Interviewer: The target is a C-type lectin domain-containing protein from Aspergillus, with this sequence: MLFAIASLLTTALAAQGALAASTTSTLGTQHCHSADQYGKYKDVKARVQQFGASMACYKKGGIISSGDSPISWYVTGANDKPGYNYGISWIDGCEGEPQNSSTPVDGATCEDLLIGNWKNCNNNGAGGWIDAGCVRYTFYPSV

The starting design is an 81-residue minibinder: SAIAVFIKFLKENVDDDIERKEYIYIFVNSVFDNYSKKLKNMSKKEQLKRLLEIAKEYKKDDPVVKEFYDYLKKKYLEMED

How does it sit?

Designer: Two binder helices lie against the target. From the first, V5 meets target S54, M55 and Y58, while F6 and F9 touch target F51. From the second, I26 and F27 also meet F51, E19 forms a salt bridge with target R47, and N29, S30, D33 and N34 run along target W73, Y74 and T76. All structures and binding effects here are calculated, and only experiments could confirm them.

Interviewer: What does the binder mutation R50F do?

Designer: Predicted binding is weaker. R50, in the binder's third helix, has no stable target contact, yet with phenylalanine the complex cannot be placed reliably. The contacts don't explain this.

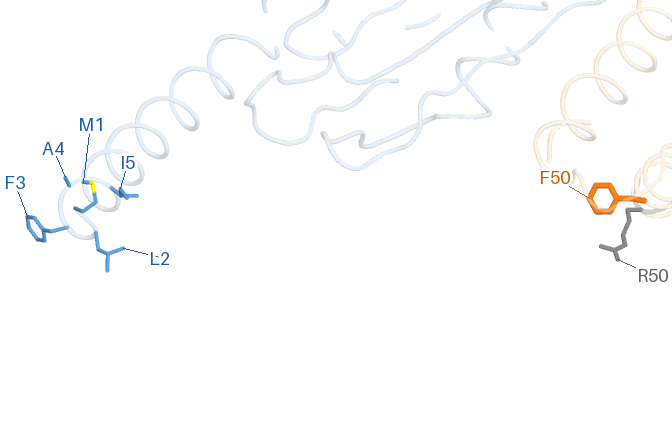
R50F with target residues M1 to I5; close-ups show the old side chain in gray, the new in orange and the target in blue. Throughout, dashed lines are the polar contacts of just the one model drawn; some don't hold up in repeat predictions, and the text doesn't count them.

Interviewer: And E53G, in the same helix?

Designer: It is level with the start by the score. Neither glutamate nor glycine holds a lasting target contact, so the starting design remains the incumbent, our best so far.

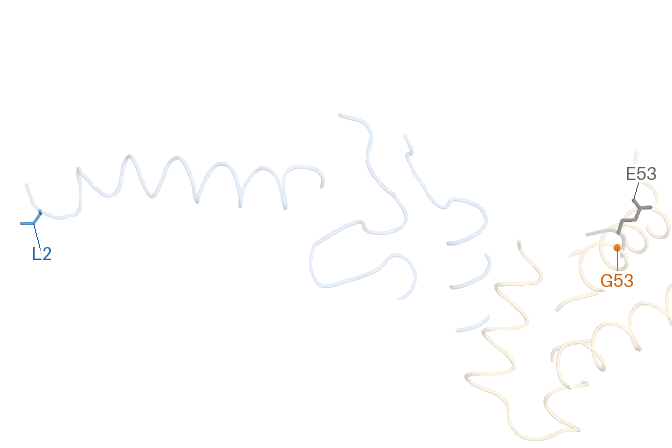
E53G with target L2.

Interviewer: How does N34W fare?

Designer: It is computed to be unfavorable. N34, in the second helix, rests against target W73 and Y74 and hydrogen-bonds to the Y74 backbone. Tryptophan leaves the binding mode uncertain, probably because its bulky ring cannot reproduce the small amide's fit against the strand.

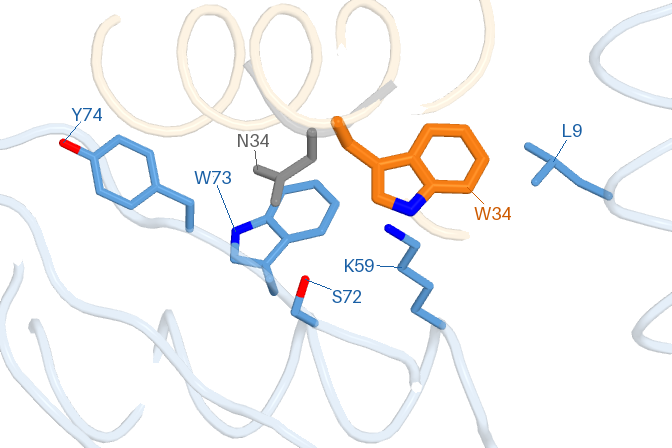
N34W laid onto the earlier pose, with target S72, W73 and Y74.

Interviewer: What about reversing a charge with E19K?

Designer: That design is inferior by the score. Binder E19 pairs with target R47, whereas lysine gives no dependable pose. Replacing an attraction with two neighboring positive charges is the likely cause.

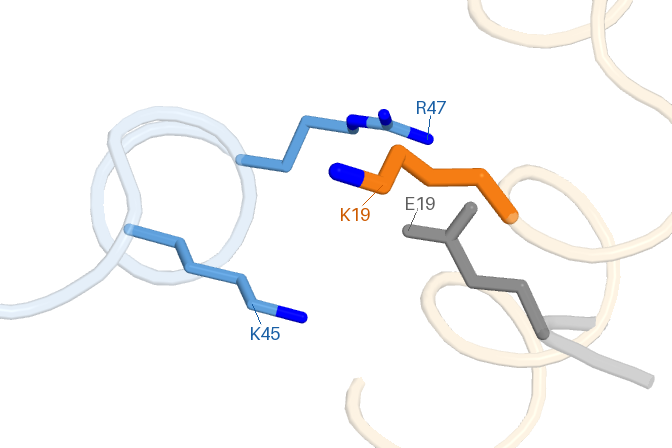
E19K laid onto the earlier pose, with target K45 and R47.

Interviewer: And V5L, in the first helix?

Designer: Predicted binding weakens. V5 fits against target S54, M55 and Y58, and with leucine no clear arrangement emerges. I infer that there is too little room for a longer side chain.

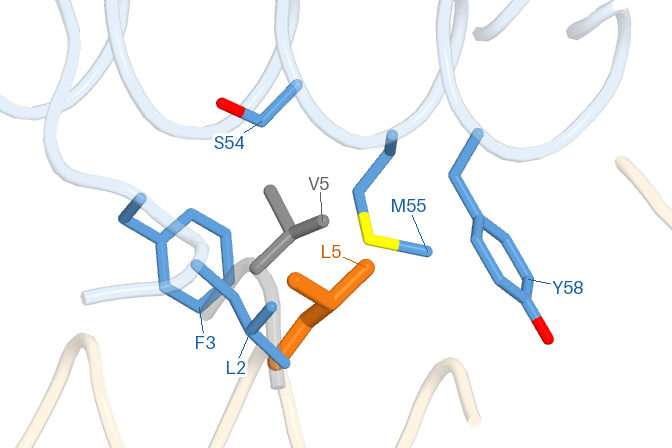
V5L with target S54, M55 and Y58.

Interviewer: What happens with E19D?

Designer: The computed effect is neutral, and the incumbent stays. Aspartate is shorter but still forms the salt bridge with target R47, suggesting that charge matters more than reach here.

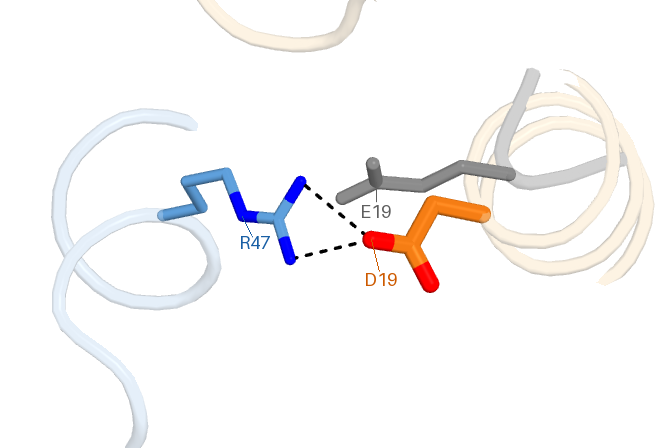
E19D with target R47.

Interviewer: What does V5A give?

Designer: A design that is superior by the score and becomes the incumbent. Alanine keeps target M55 and Y58, gives up S54, and the pose shifts. Binder F6 now reaches M55, K8 reaches Y58, and F9 trades R47 for S54, while the backbone hydrogen bonds from S1 to Y58 and N13 to R47 disappear. Taken with the leucine result, this suggests a small side chain lets the helix settle more comfortably.

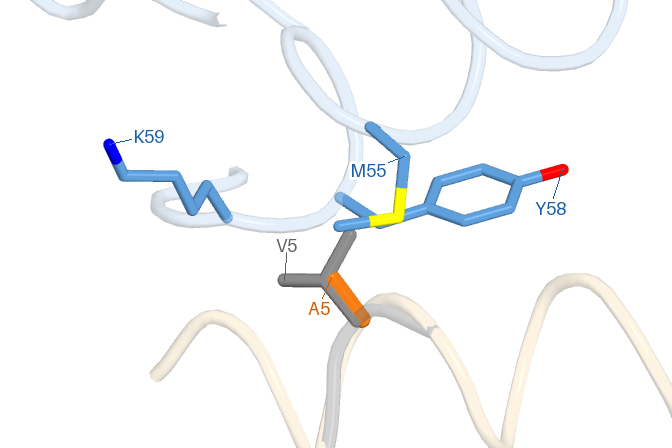
V5A with target M55, Y58 and K59, the old binder laid onto the new pose.

Interviewer: On that background, how does E19P do?

Designer: It is computed to be unfavorable. E19 now only grazes target R47, but with proline the docking becomes uncertain. Proline removes the negative charge and a backbone hydrogen-bond donor, so it may also disturb the second helix.

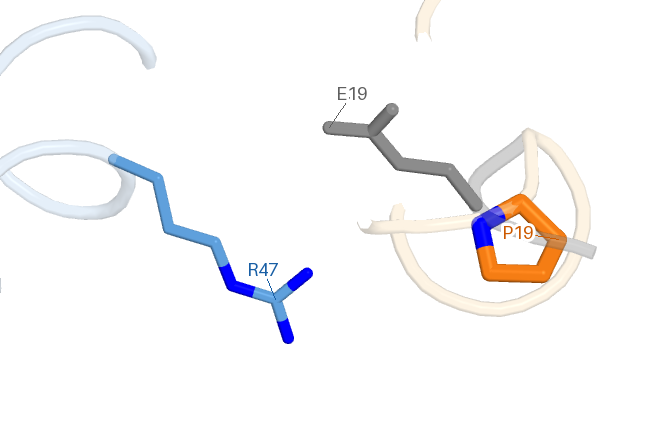
E19P laid onto the earlier pose, with target R47.

Interviewer: And F27A, farther along that helix?

Designer: Predicted binding is much weaker. Binder F27 spans target F51, M55 and W73, linking the target's helix and strand. Alanine yields no reliable pose, presumably because a methyl group cannot fill that hydrophobic space.

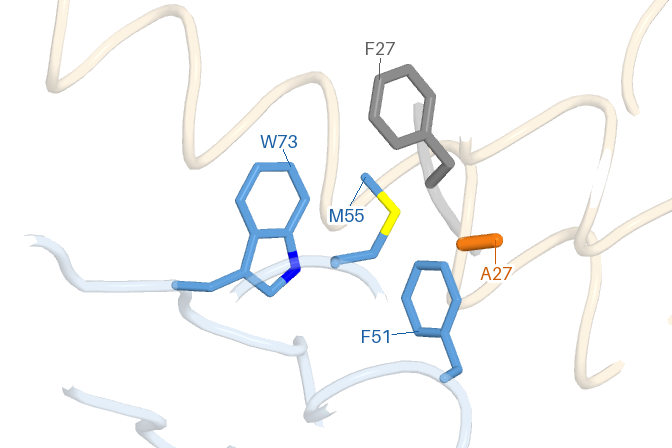
F27A with target F51, M55 and W73.

Interviewer: What about F9V?

Designer: By the score, it is inferior. Binder F9 covers target Q50, F51, S54 and Y58, while valine reaches only F51. Binder K8 gains a hydrogen bond to Y58, but E12 loses one, A2 leaves W73, F6 leaves M55, and K38 approaches the like-charged target K59. Valine seems unable to replace the ring's broad surface.

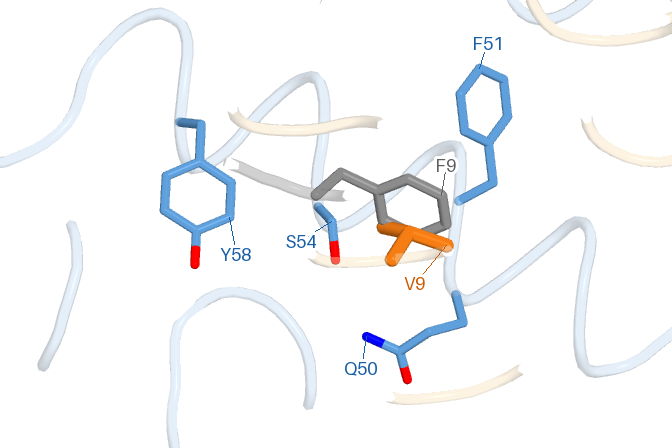
F9V with target Q50, F51, S54 and Y58.

Interviewer: How does A2F fare, near the binder's N-terminus?

Designer: The mutation is computed to be unfavorable. Alanine touches target W73, and phenylalanine meets M55 instead. Binder Y23 gains target V48, but F9 loses S54 and Y58, and E12 loses its hydrogen bond to Y58. This ring may nudge the first helix out of position.

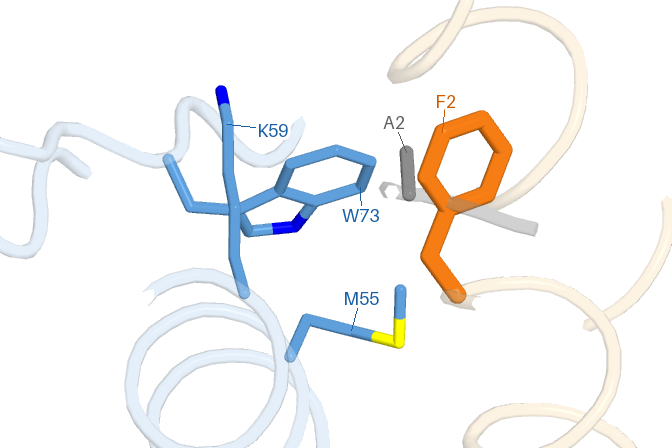
A2F with target M55, K59 and W73.

Interviewer: And F9M?

Designer: That design is far inferior by the score. With methionine in place of the ring that covers target Q50, F51, S54 and Y58, the binder finds no convincing placement. A flexible hydrophobic chain apparently cannot stand in for a flat, rigid one.

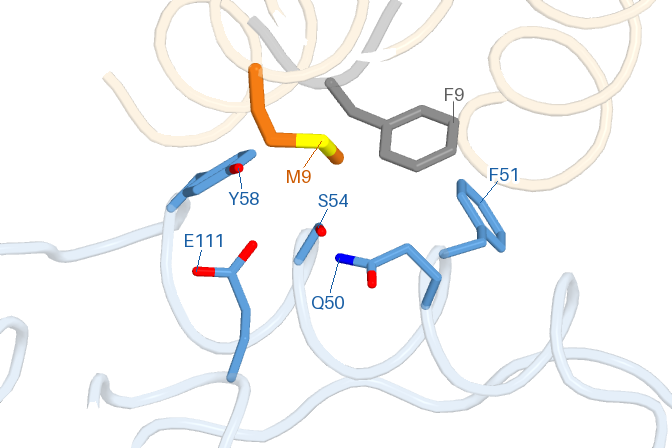
F9M laid onto the earlier pose, with target Q50, F51, S54 and Y58.

Interviewer: What does E19K do now that V5A is present?

Designer: Predicted binding is much weaker. Although glutamate hardly contacts target R47 in the incumbent, lysine again leaves the pose unresolved. Repulsion can act without direct contact, which may explain the result.

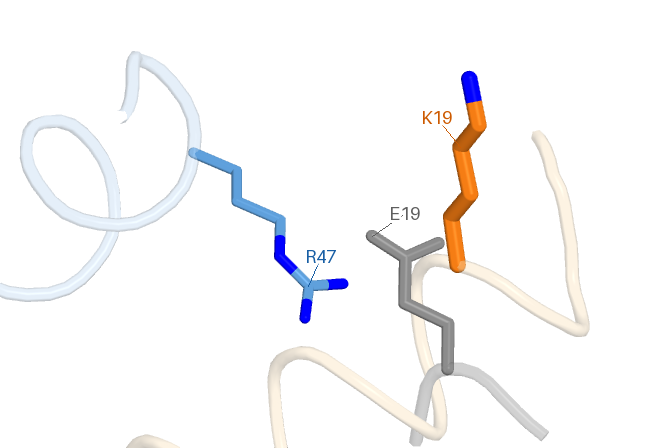
E19K laid onto the earlier pose, with target R47.

Interviewer: What about A2H?

Designer: It is computed to be highly favorable, and joins V5A in the new incumbent. Where alanine touches only target W73, histidine contacts M55, Y58 and W73 and hydrogen-bonds to the M55 backbone. Binder F9 and N13 regain their contacts with R47, and Y23 gains a hydrogen bond to the V48 backbone. In exchange, A5 leaves M55, K8 leaves Y58 and F9 leaves S54. Phenylalanine cannot make histidine's side-chain hydrogen bond, so a compact, polar ring probably matters more than bulk.

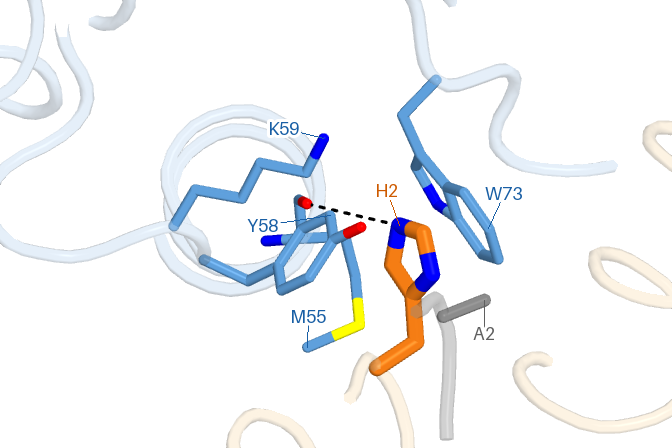
A2H with target M55, Y58, K59 and W73.

Interviewer: And N29H, in the second helix?

Designer: Predicted binding is stronger, so the incumbent takes this mutation too. Asparagine lies against target T76, in a loop. Histidine keeps that contact and adds a hydrogen bond to T76 through its own backbone. Since the ring doesn't make that bond, it may help indirectly by seating the helix against the loop.

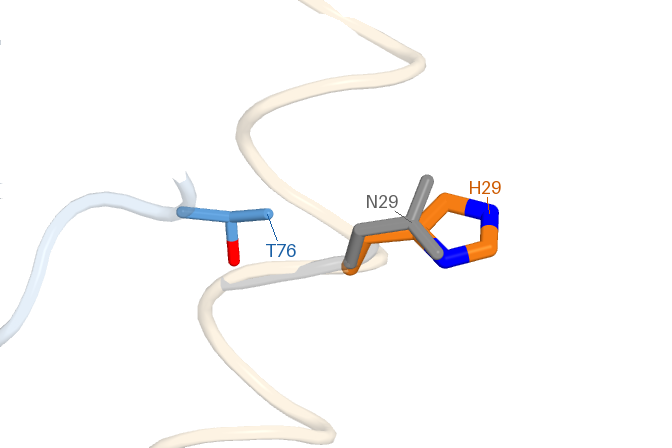
N29H with target T76.

Interviewer: How does F9L compare?

Designer: It is computed to be strongly unfavorable. F9 now rests against target R47, Q50 and F51, and leucine produces no trustworthy pose. With valine and methionine also falling short, the aromatic shape seems to count for more than hydrophobicity alone.

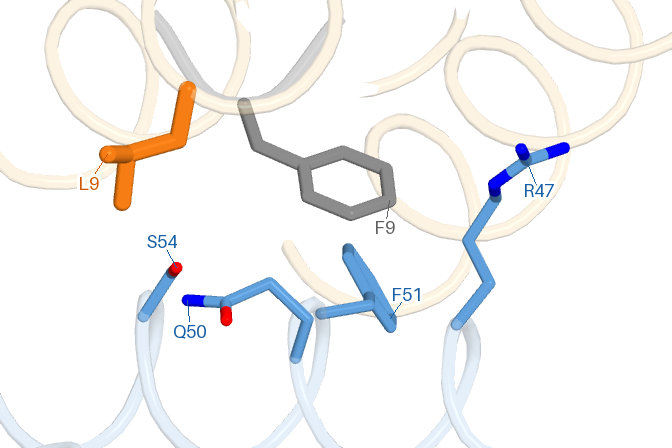
F9L laid onto the earlier pose, with target R47, Q50, F51 and S54.

Interviewer: What does K37L change?

Designer: Predicted binding is about the same, so the incumbent keeps lysine. Both side chains touch target Y74, plausibly because lysine's hydrocarbon stem serves as well as leucine. Binder S1 gains a hydrogen bond to target Y58 and K38 gains one to the S72 backbone, while A5 loses Y58, with no clear net benefit.

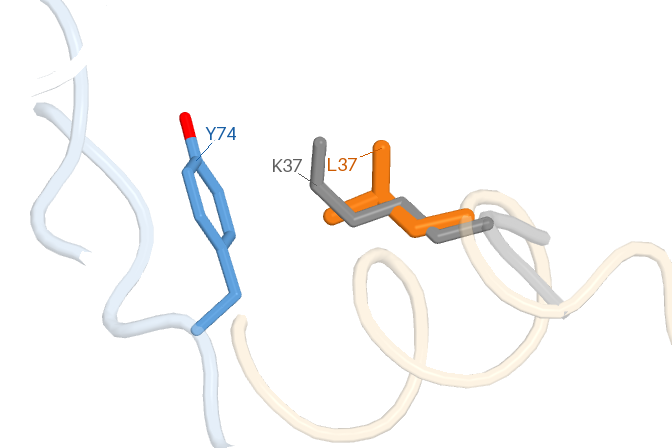
K37L with target Y74.

Interviewer: And Y23L?

Designer: By the score, it is far inferior. Binder Y23 lies against target R47 and F51 and hydrogen-bonds to the V48 backbone, whereas leucine keeps only F51. Binder F9 gains S54 and E22 forms a salt bridge with target K45, but K37 loses Y74. Those gains apparently cannot replace tyrosine's ring and hydroxyl.

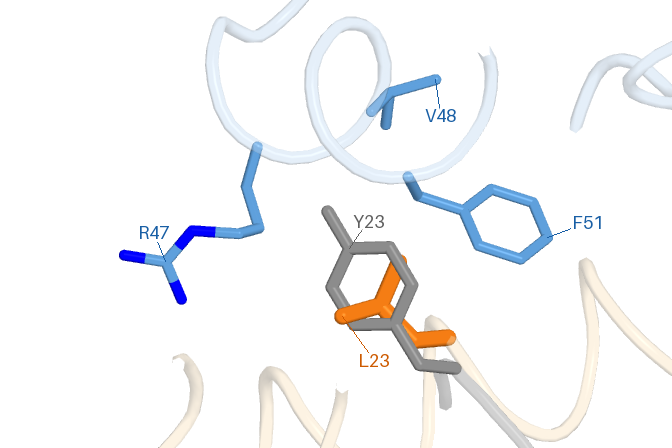
Y23L with target R47, V48 and F51.

Interviewer: Which design is best overall?

Designer: The one carrying A2H, V5A and N29H. Its predicted binding is much stronger than the start's, and its interface is modelled with confidence. Its sequence is: SHIAAFIKFLKENVDDDIERKEYIYIFVHSVFDNYSKKLKNMSKKEQLKRLLEIAKEYKKDDPVVKEFYDYLKKKYLEMED

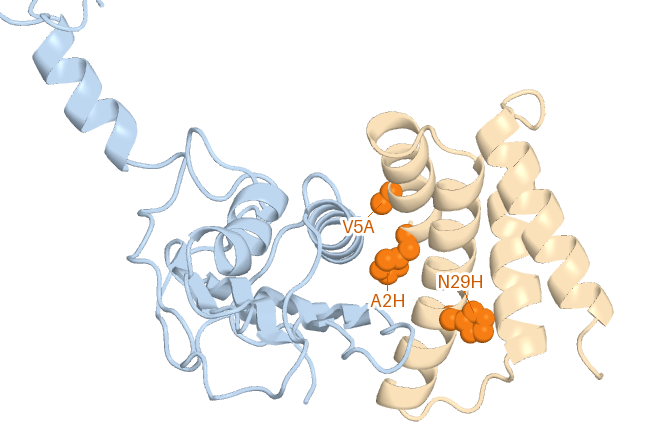
The whole final complex, with the target in pale blue, the binder in pale orange and the side chains that differ from the start as orange spheres.

Interviewer: What does this target want from a binder?

Designer: The predictions favor aromatic side chains around target F51 and its neighbors: phenylalanine at binder positions 9 and 27, and tyrosine at 23, which also bonds to the V48 backbone. Binder F6 and I26 complete that patch, though neither is varied here. Near target M55 and Y58, they favor a small alanine at 5 and a hydrogen-bonding histidine at 2. Along target W73 to T76, they favor histidine at 29 and asparagine at 34, with S30 and D33 supplying further, untested hydrogen bonds. Position 19 suits either acidic residue opposite target R47, and 37 accepts lysine or leucine.

They disfavor lysine or proline at 19, leucine at 5, phenylalanine at 2, tryptophan at 34, and aliphatic replacements for the rings at 9, 23 and 27. Even away from the interface, phenylalanine at 50 is computed to be unfavorable, so a position without target contacts is not automatically free to change.